Our target is a DUF982 domain-containing protein from Rhizobium: MSDWTIPLHIRLPGQESPITVRGTGHAAALLAEKWPVTYGLAFENALASFAAVSEGELQADEAREAFIDAADAAGVRWSSEGEY

Our starting binder is a nanobody, numbered sequentially along its chain: EVQLVESGGGLVQAGGSLRLFCAASGFTFSYYTMAWLRQAPGKRREWVADINPGGNTNYADSVKDRFTISRDNAKNTVSLQMNSLKPEDTAIYFCARGRYPSIGGVTYGEDDVRYWGQGTQVTVSS

In silico complex, binder last:
């Protein structure tokens, strides 16, 4: 599993409860299945970064930063600390 | 962990040239956009140039055609060749890294870079 050192908590549009994302695999599933925006450079860069992790070319924590960029571009709130 | 170490600054006369270097470590260098920023006395830090993983470059209008950014992925270095220097180029120059990997053609804004080093002083005398 390509777990992140520090999990990320996100709030998808229309959902009151945050989702805890612990790694690249879960992040990839969210982008594929639940993301509010499925186009754009940040979205595509996040997917490419996850693929690079699976190929052993990028560290999982580096892909976490690309996921955060995709969240910012899609208007998905996130935090890395203390939220339920 | 992430380290960016700038060097090559100094005192140079107007019209002269100088080459800055940045040694990078602690991340997968070839996957990141790299940049140079500068800060003159009493002014805000400003973006100077950047270069993406594919080698495409962008420059601030004030330095276009005088400065050249380049990278060496084998050595994990970025450099800035500065020609035709002017007194207004006097500043501390900082090497910066894109906030996130840029595997595709992602474009960074000025707030999307991070710096870790102390910078290198460039002083252009008239």
């Amino acid at each position: 599993m390509s777990d992140w050192t520090i999990p990320l908590h996100i709030r998808l549009p229309g959902q009151e409860s945050p989702i805890t994302v612990r790694g690249t695999g879960h992040a990839a599933a969210l982008l594929a299945e639940k993301w509010p925006v499925t186009y754009g450079l940040a979205f595509e860069n996040a997917l490419a970064s996850f693929a690079a992790v699976s190929e052993g070319e990028l560290q999982a924590d580096e892909a976490r930063e690309a996921f955060i960029d995709a969240a910012d571009a899609a208007g998905v709130r996130w935090s890395s600390e203390g939220e339920y | 962990e992430v380290q960016l170490v700038e060097s090559g600054g100094g005192l140079v006369q107007a019209g002269g040239s100088l080459r800055l270097f940045c040694a990078a470590s602690g991340f997968t260098f070839s996957y990141y956009t790299m940049a140079w920023l500068r800060q003159a006395p009493g002014k805000r830090r400003e973006w100077v140039a950047d270069i993406n993983p594919g080698g495409n470059t962008n420059y601030a209008d004030s330095v276009k055609d005088r400065f050249t950014i380049s990278r060496d992925n084998a050595k994990n270095t970025v450099s800035l060749q500065m020609n035709s220097l002017k007194p207004e180029d006097t500043a501390i120059y900082f090497c910066a890294r894109g906030r996130y990997p840029s595997i595709g053609g992602v474009t960074y804004g000025e707030d999307d870079v991070r710096y870790w080093g102390q910078g290198t002083q460039v002083t252009v005398s008239s």

Every structure and outcome here is computed, and none has been tested at the bench.

The site is largely helical. The target offers an uncharged patch, L41, N45, A48, S49 and L58, alongside the acidic E57, E62, E65, D69 and D72. The nanobody meets it with CDR1 and CDR3. Each round makes swaps in the template, our best binder so far.

## Round 1

We begin with Y31->R and R99->N, and the design ranks worse. Y31 hydrogen-bonds to target E57 and rests against L58, while R99 forms a salt bridge with target D72. The variant has no reliable pose, but giving up both a ring and a charge pair plausibly outweighs the new arginine.

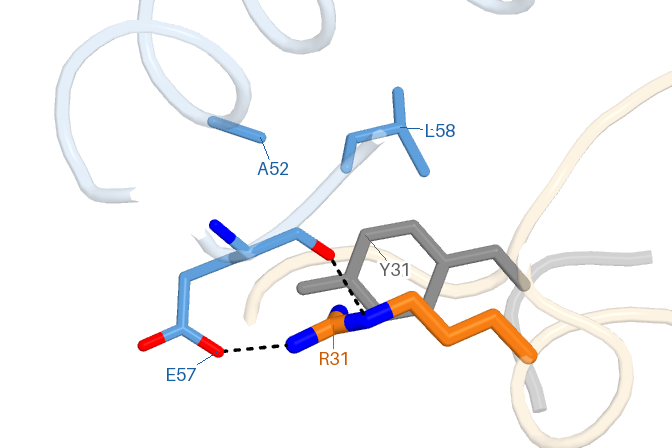
Y31->R near target A52, E57 and L58, with the old side chain gray, the new one orange and the target blue. Here and below, any dashes link polar atoms that lie close in one sampled model; only those that persist from model to model count as bonds in the text.

## Round 2

With I103->Y and V106->G, predicted binding is much weaker. In the template, I103 lies against target A48 and S49, its backbone bonded to N45, and V106 covers target L41 and N45. Tyrosine may crowd the first spot while glycine empties the second, though the variant cannot be placed with confidence.

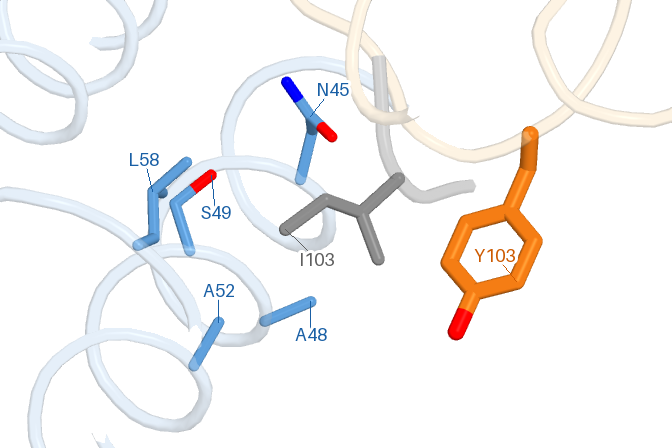
I103->Y, overlaid on the template's pose, near target N45, A48 and S49.

## Round 3

Next come P101->I and G105->Y, which give a better predicted binder. Like the proline, I101 bonds through its backbone to target N45 and touches L58, but it trades contact with E62 for A48 and S49. A branched hydrocarbon should suit that uncharged patch. G105 only grazes target L41, and Y105 finds no lasting partner.

The pose also shifts. Binder R97 gains a salt bridge to target E65, R99 moves from target D72 to D69, and Y100 leaves target E65 and picks up L41. Binder Y32 stops packing against target E62. We cannot divide the credit, and both swaps enter the template.

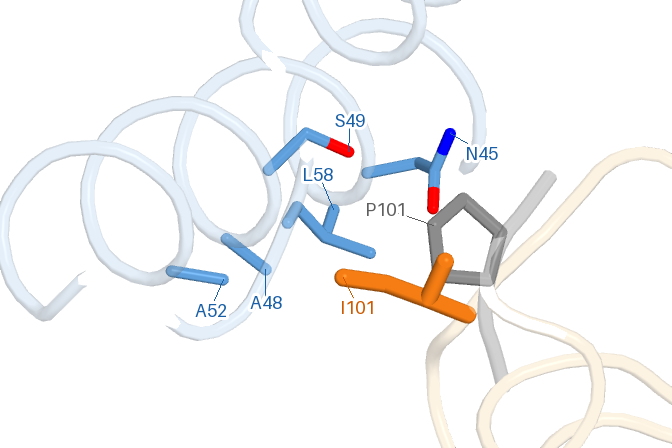
P101->I, with the old binder overlaid on the new pose, near target N45, A48, S49 and L58.

## Round 4

We try I103->Y with V106->Y, and predicted affinity falls sharply. Neither original residue now holds the target steadily, and the variant has no dependable pose, so the contacts do not explain this loss.

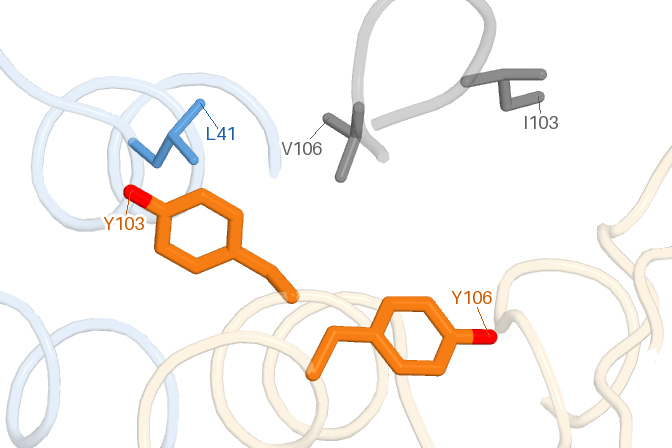
I103->Y and V106->Y, overlaid on the template's pose, near target L41.

## Round 5

Pairing T28->R with R97->L ranks far worse. T28 touches target L58 and hydrogen-bonds to E62 through both backbone and side chain. Arginine may be too long for that niche, and leucine cannot replace R97's salt bridge to target E65. With no trustworthy pose, either could be responsible.

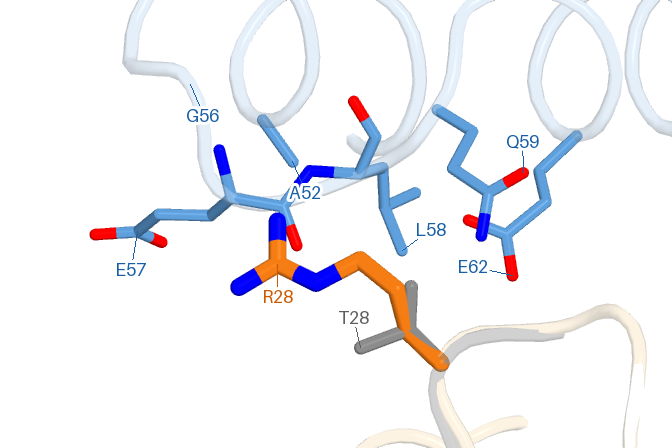
T28->R, overlaid on the template's pose, near target E57, L58, Q59 and E62.

## Round 6

T28->V and R99->S make a much poorer predicted binder, with no settled pose. Valine has threonine's shape but no hydroxyl to offer target E62, and serine lacks the charge that pairs R99 with target D69. The likely cost is lost bonding to these acids.

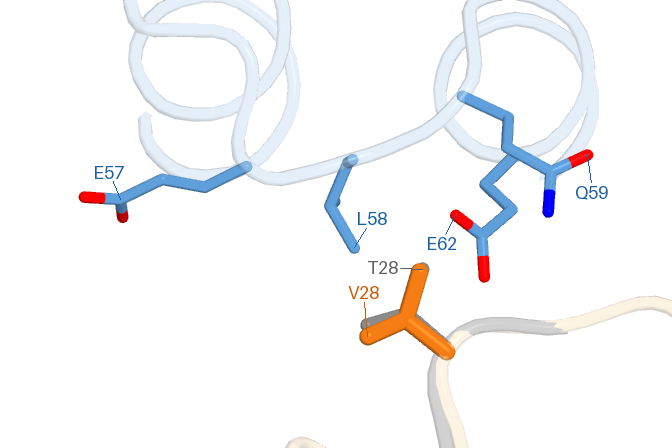
T28->V, overlaid on the template's pose, near target L58 and E62.

## Round 7

Now we combine V106->Y with Y108->F, and predicted affinity rises. Neither position contacts the target consistently, before or after, so the cause is unclear. Both swaps join the template. Since Y106 is tolerated here, suspicion for round 4 falls on I103->Y.

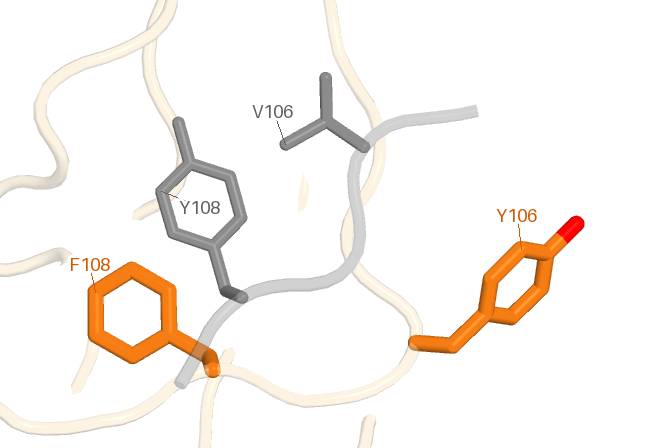
V106->Y and Y108->F, with the old binder overlaid on the new pose and no target residue close enough to draw.

## Round 8

With Y31->H and I103->F, predicted binding is weaker. H31 still leans on target L58 but loses tyrosine's hydrogen bond and packing with E57, perhaps because it is shorter. Binder position 103, which in this template touches target L41, now meets E44, a less natural partner for a greasy side chain. Binder R114 also stops packing against target D69.

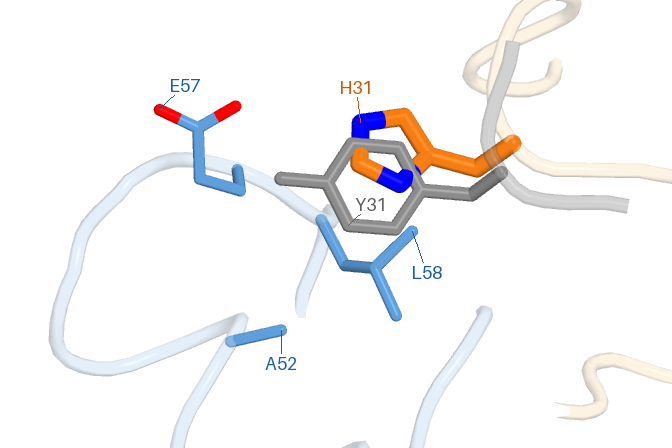
Y31->H beside target A52, E57 and L58.

## Round 9

The swaps T28->S and Y100->D rank far worse and leave the pose uncertain. In the template, Y100 spreads over target L41, A42 and N45. Aspartate removes that ring and brings negative charge toward an acidic surface. Serine keeps a hydroxyl for target E62 but lacks the methyl that probably touches L58.

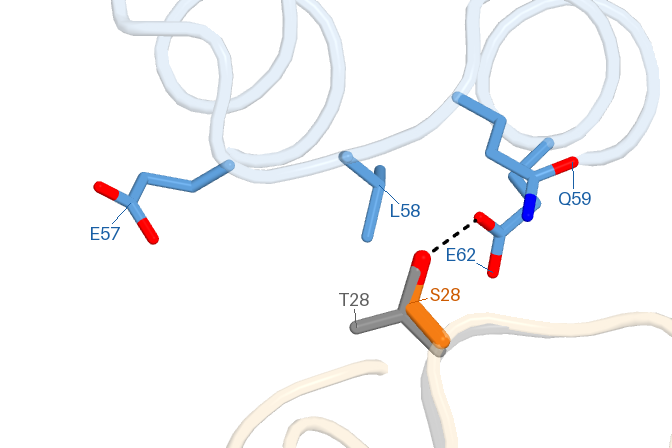
T28->S beside target E57, L58, Q59 and E62.

## Round 10

Turning to F27->V and Y115->P, we see predicted affinity fall steeply. F27 only brushes target E62, so it may matter more for supporting CDR1. Y115 both packs against and hydrogen-bonds to target E65; proline removes its aromatic ring and hydroxyl and constrains the backbone. No reliable pose emerges to show which matters.

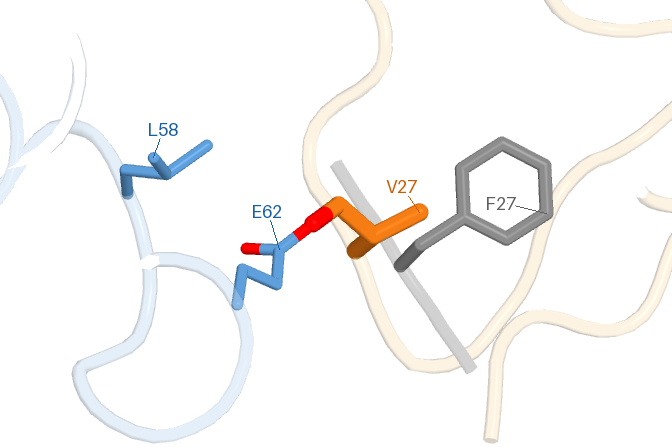
F27->V near target L58 and E62.

## Round 11

Y31->G together with I101->L gives a far poorer predicted binder, whose placement is unresolved. Glycine has nothing to replace Y31's contacts with target E57 and L58. Leucine branches differently from isoleucine and may fit target A48 and S49 less well, though losing the tyrosine could be explanation enough.

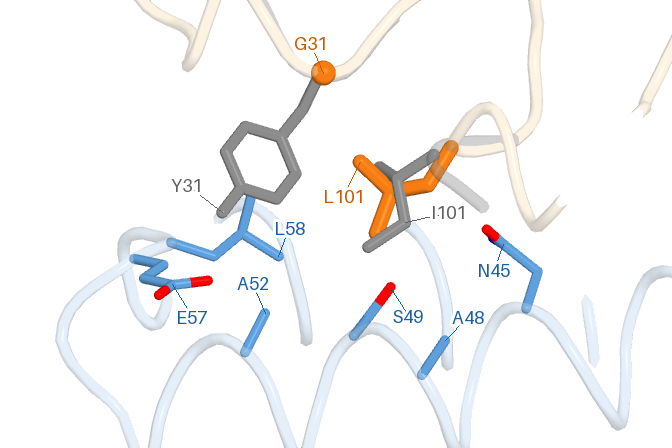
I101->L and Y31->G near target N45, A48, S49, E57 and L58.

## Round 12

After T28->Q and Y100->I, predicted binding is much weaker. Glutamine is polar but probably too long to copy threonine's bond to target E62. Isoleucine is hydrophobic but lacks the flat face that Y100 lays over target L41, A42 and N45. Without a firm pose, these remain inferences.

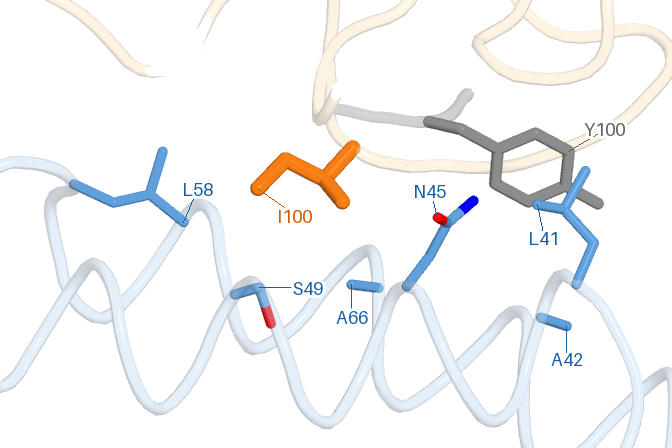
Y100->I near target L41, A42 and N45.

## Round 13

We swap two neighbours, Y100->Q and I101->T, and the design ranks far worse. The original pair covers target L41, A42, N45, A48 and S49. Smaller, more polar side chains presumably cover that stretch poorly, and the variant finds no convincing pose.

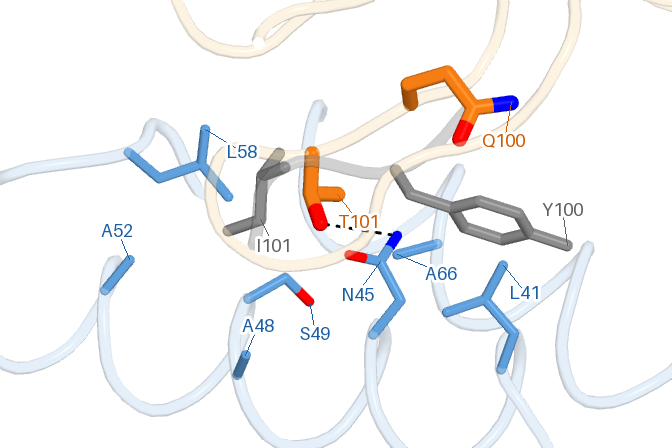
I101->T and Y100->Q near target L41, N45, A48 and S49.

## Round 14

With S102->L and T107->H, predicted binding is stronger. Neither the old nor the new residues keep a steady hold on the target. An effect on the shape of CDR3 is possible, but the contacts offer no explanation. We carry both swaps forward.

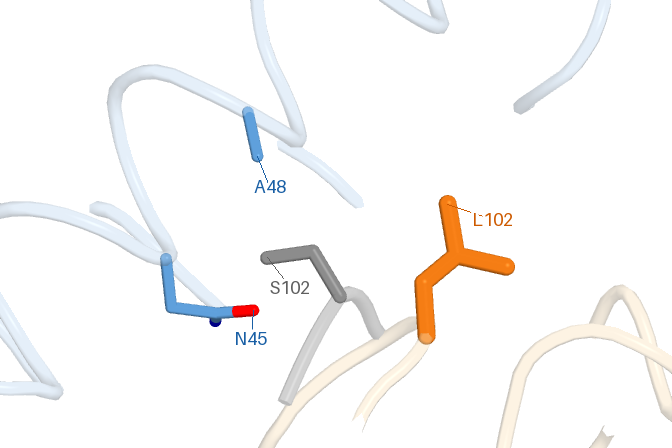
S102->L near target N45 and A48.

## Round 15

Y100->R and I101->L produce a much poorer predicted binder, with no clear pose. Arginine might seem attractive against an acidic target, but Y100 sits on the target's uncharged L41, A42 and N45. Leucine may also disturb the fit that I101 has against target A48, S49 and L58.

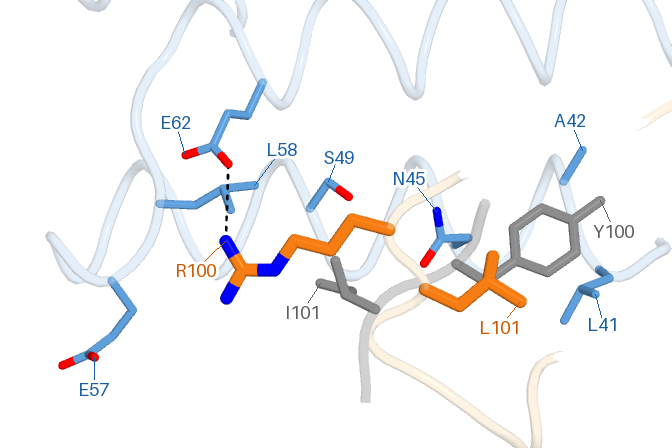
I101->L and Y100->R near target L41, A42, N45, S49 and L58.

## Round 16

We pair T28->S with the reversal L102->S, and predicted affinity falls a long way. S28 keeps both hydrogen bonds to target E62 but loses the contact with L58, suggesting that threonine's methyl matters. Binder position 102 still has no steady partner, while I103 gains contact with target E44. Undoing L102 may also contribute.

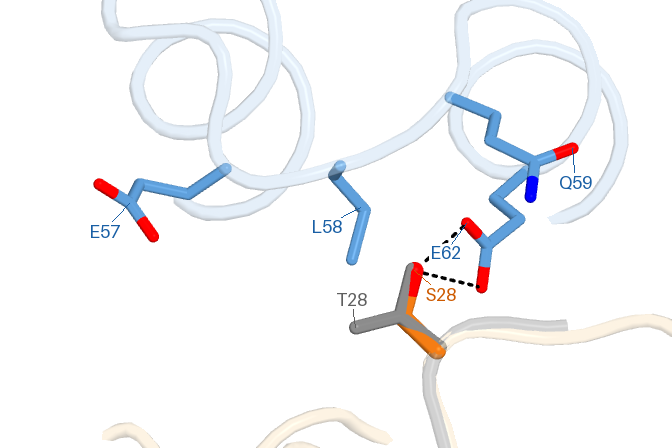
T28->S near target L58 and E62.

## The design and its lessons

The best design is the template from round 14, which ranks far better than the start. It carries P101->I, S102->L, G105->Y, V106->Y, T107->H and Y108->F.

Here is its sequence: EVQLVESGGGLVQAGGSLRLFCAASGFTFSYYTMAWLRQAPGKRREWVADINPGGNTNYADSVKDRFTISRDNAKNTVSLQMNSLKPEDTAIYFCARGRYILIGYYHFGEDDVRYWGQGTQVTVSS

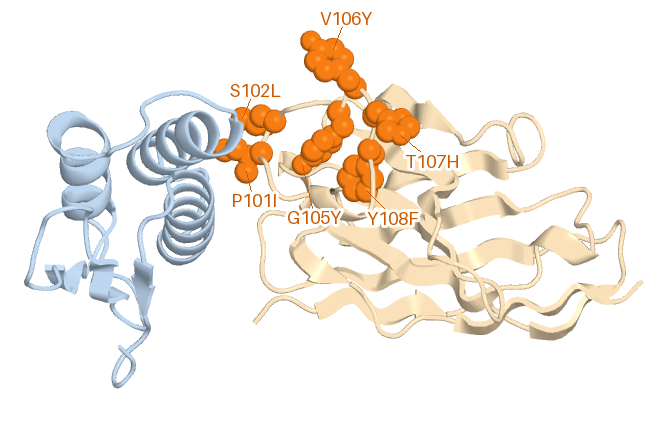
The whole final complex, with the target pale blue, the binder pale orange and side chains that differ from the start as orange spheres.

So what does this target want? In the confidently modelled final interface, hydrophobic side chains cover the uncharged patch. The predictions favor an aromatic ring at binder position 100, over target L41, A42 and N45, and isoleucine at 101, against target A48, S49 and L58 with its backbone bonded to N45.

For the acids, they favor well-placed hydrogen-bond donors and positive charges. Binder T28 and Y32 serve target E62, Y31 serves target E57, R97 and Y115 serve target E65, and R99 and R114 serve target D69.

Because the swaps come in pairs, advice on any single position is tentative. Still, the predictions disfavor replacing binder T28, Y31 or Y100, removing the partners of those acids, or putting an aromatic ring at 103. They leave the most room for change at 102 and 105 through 108, where CDR3 makes no steady contact with the target.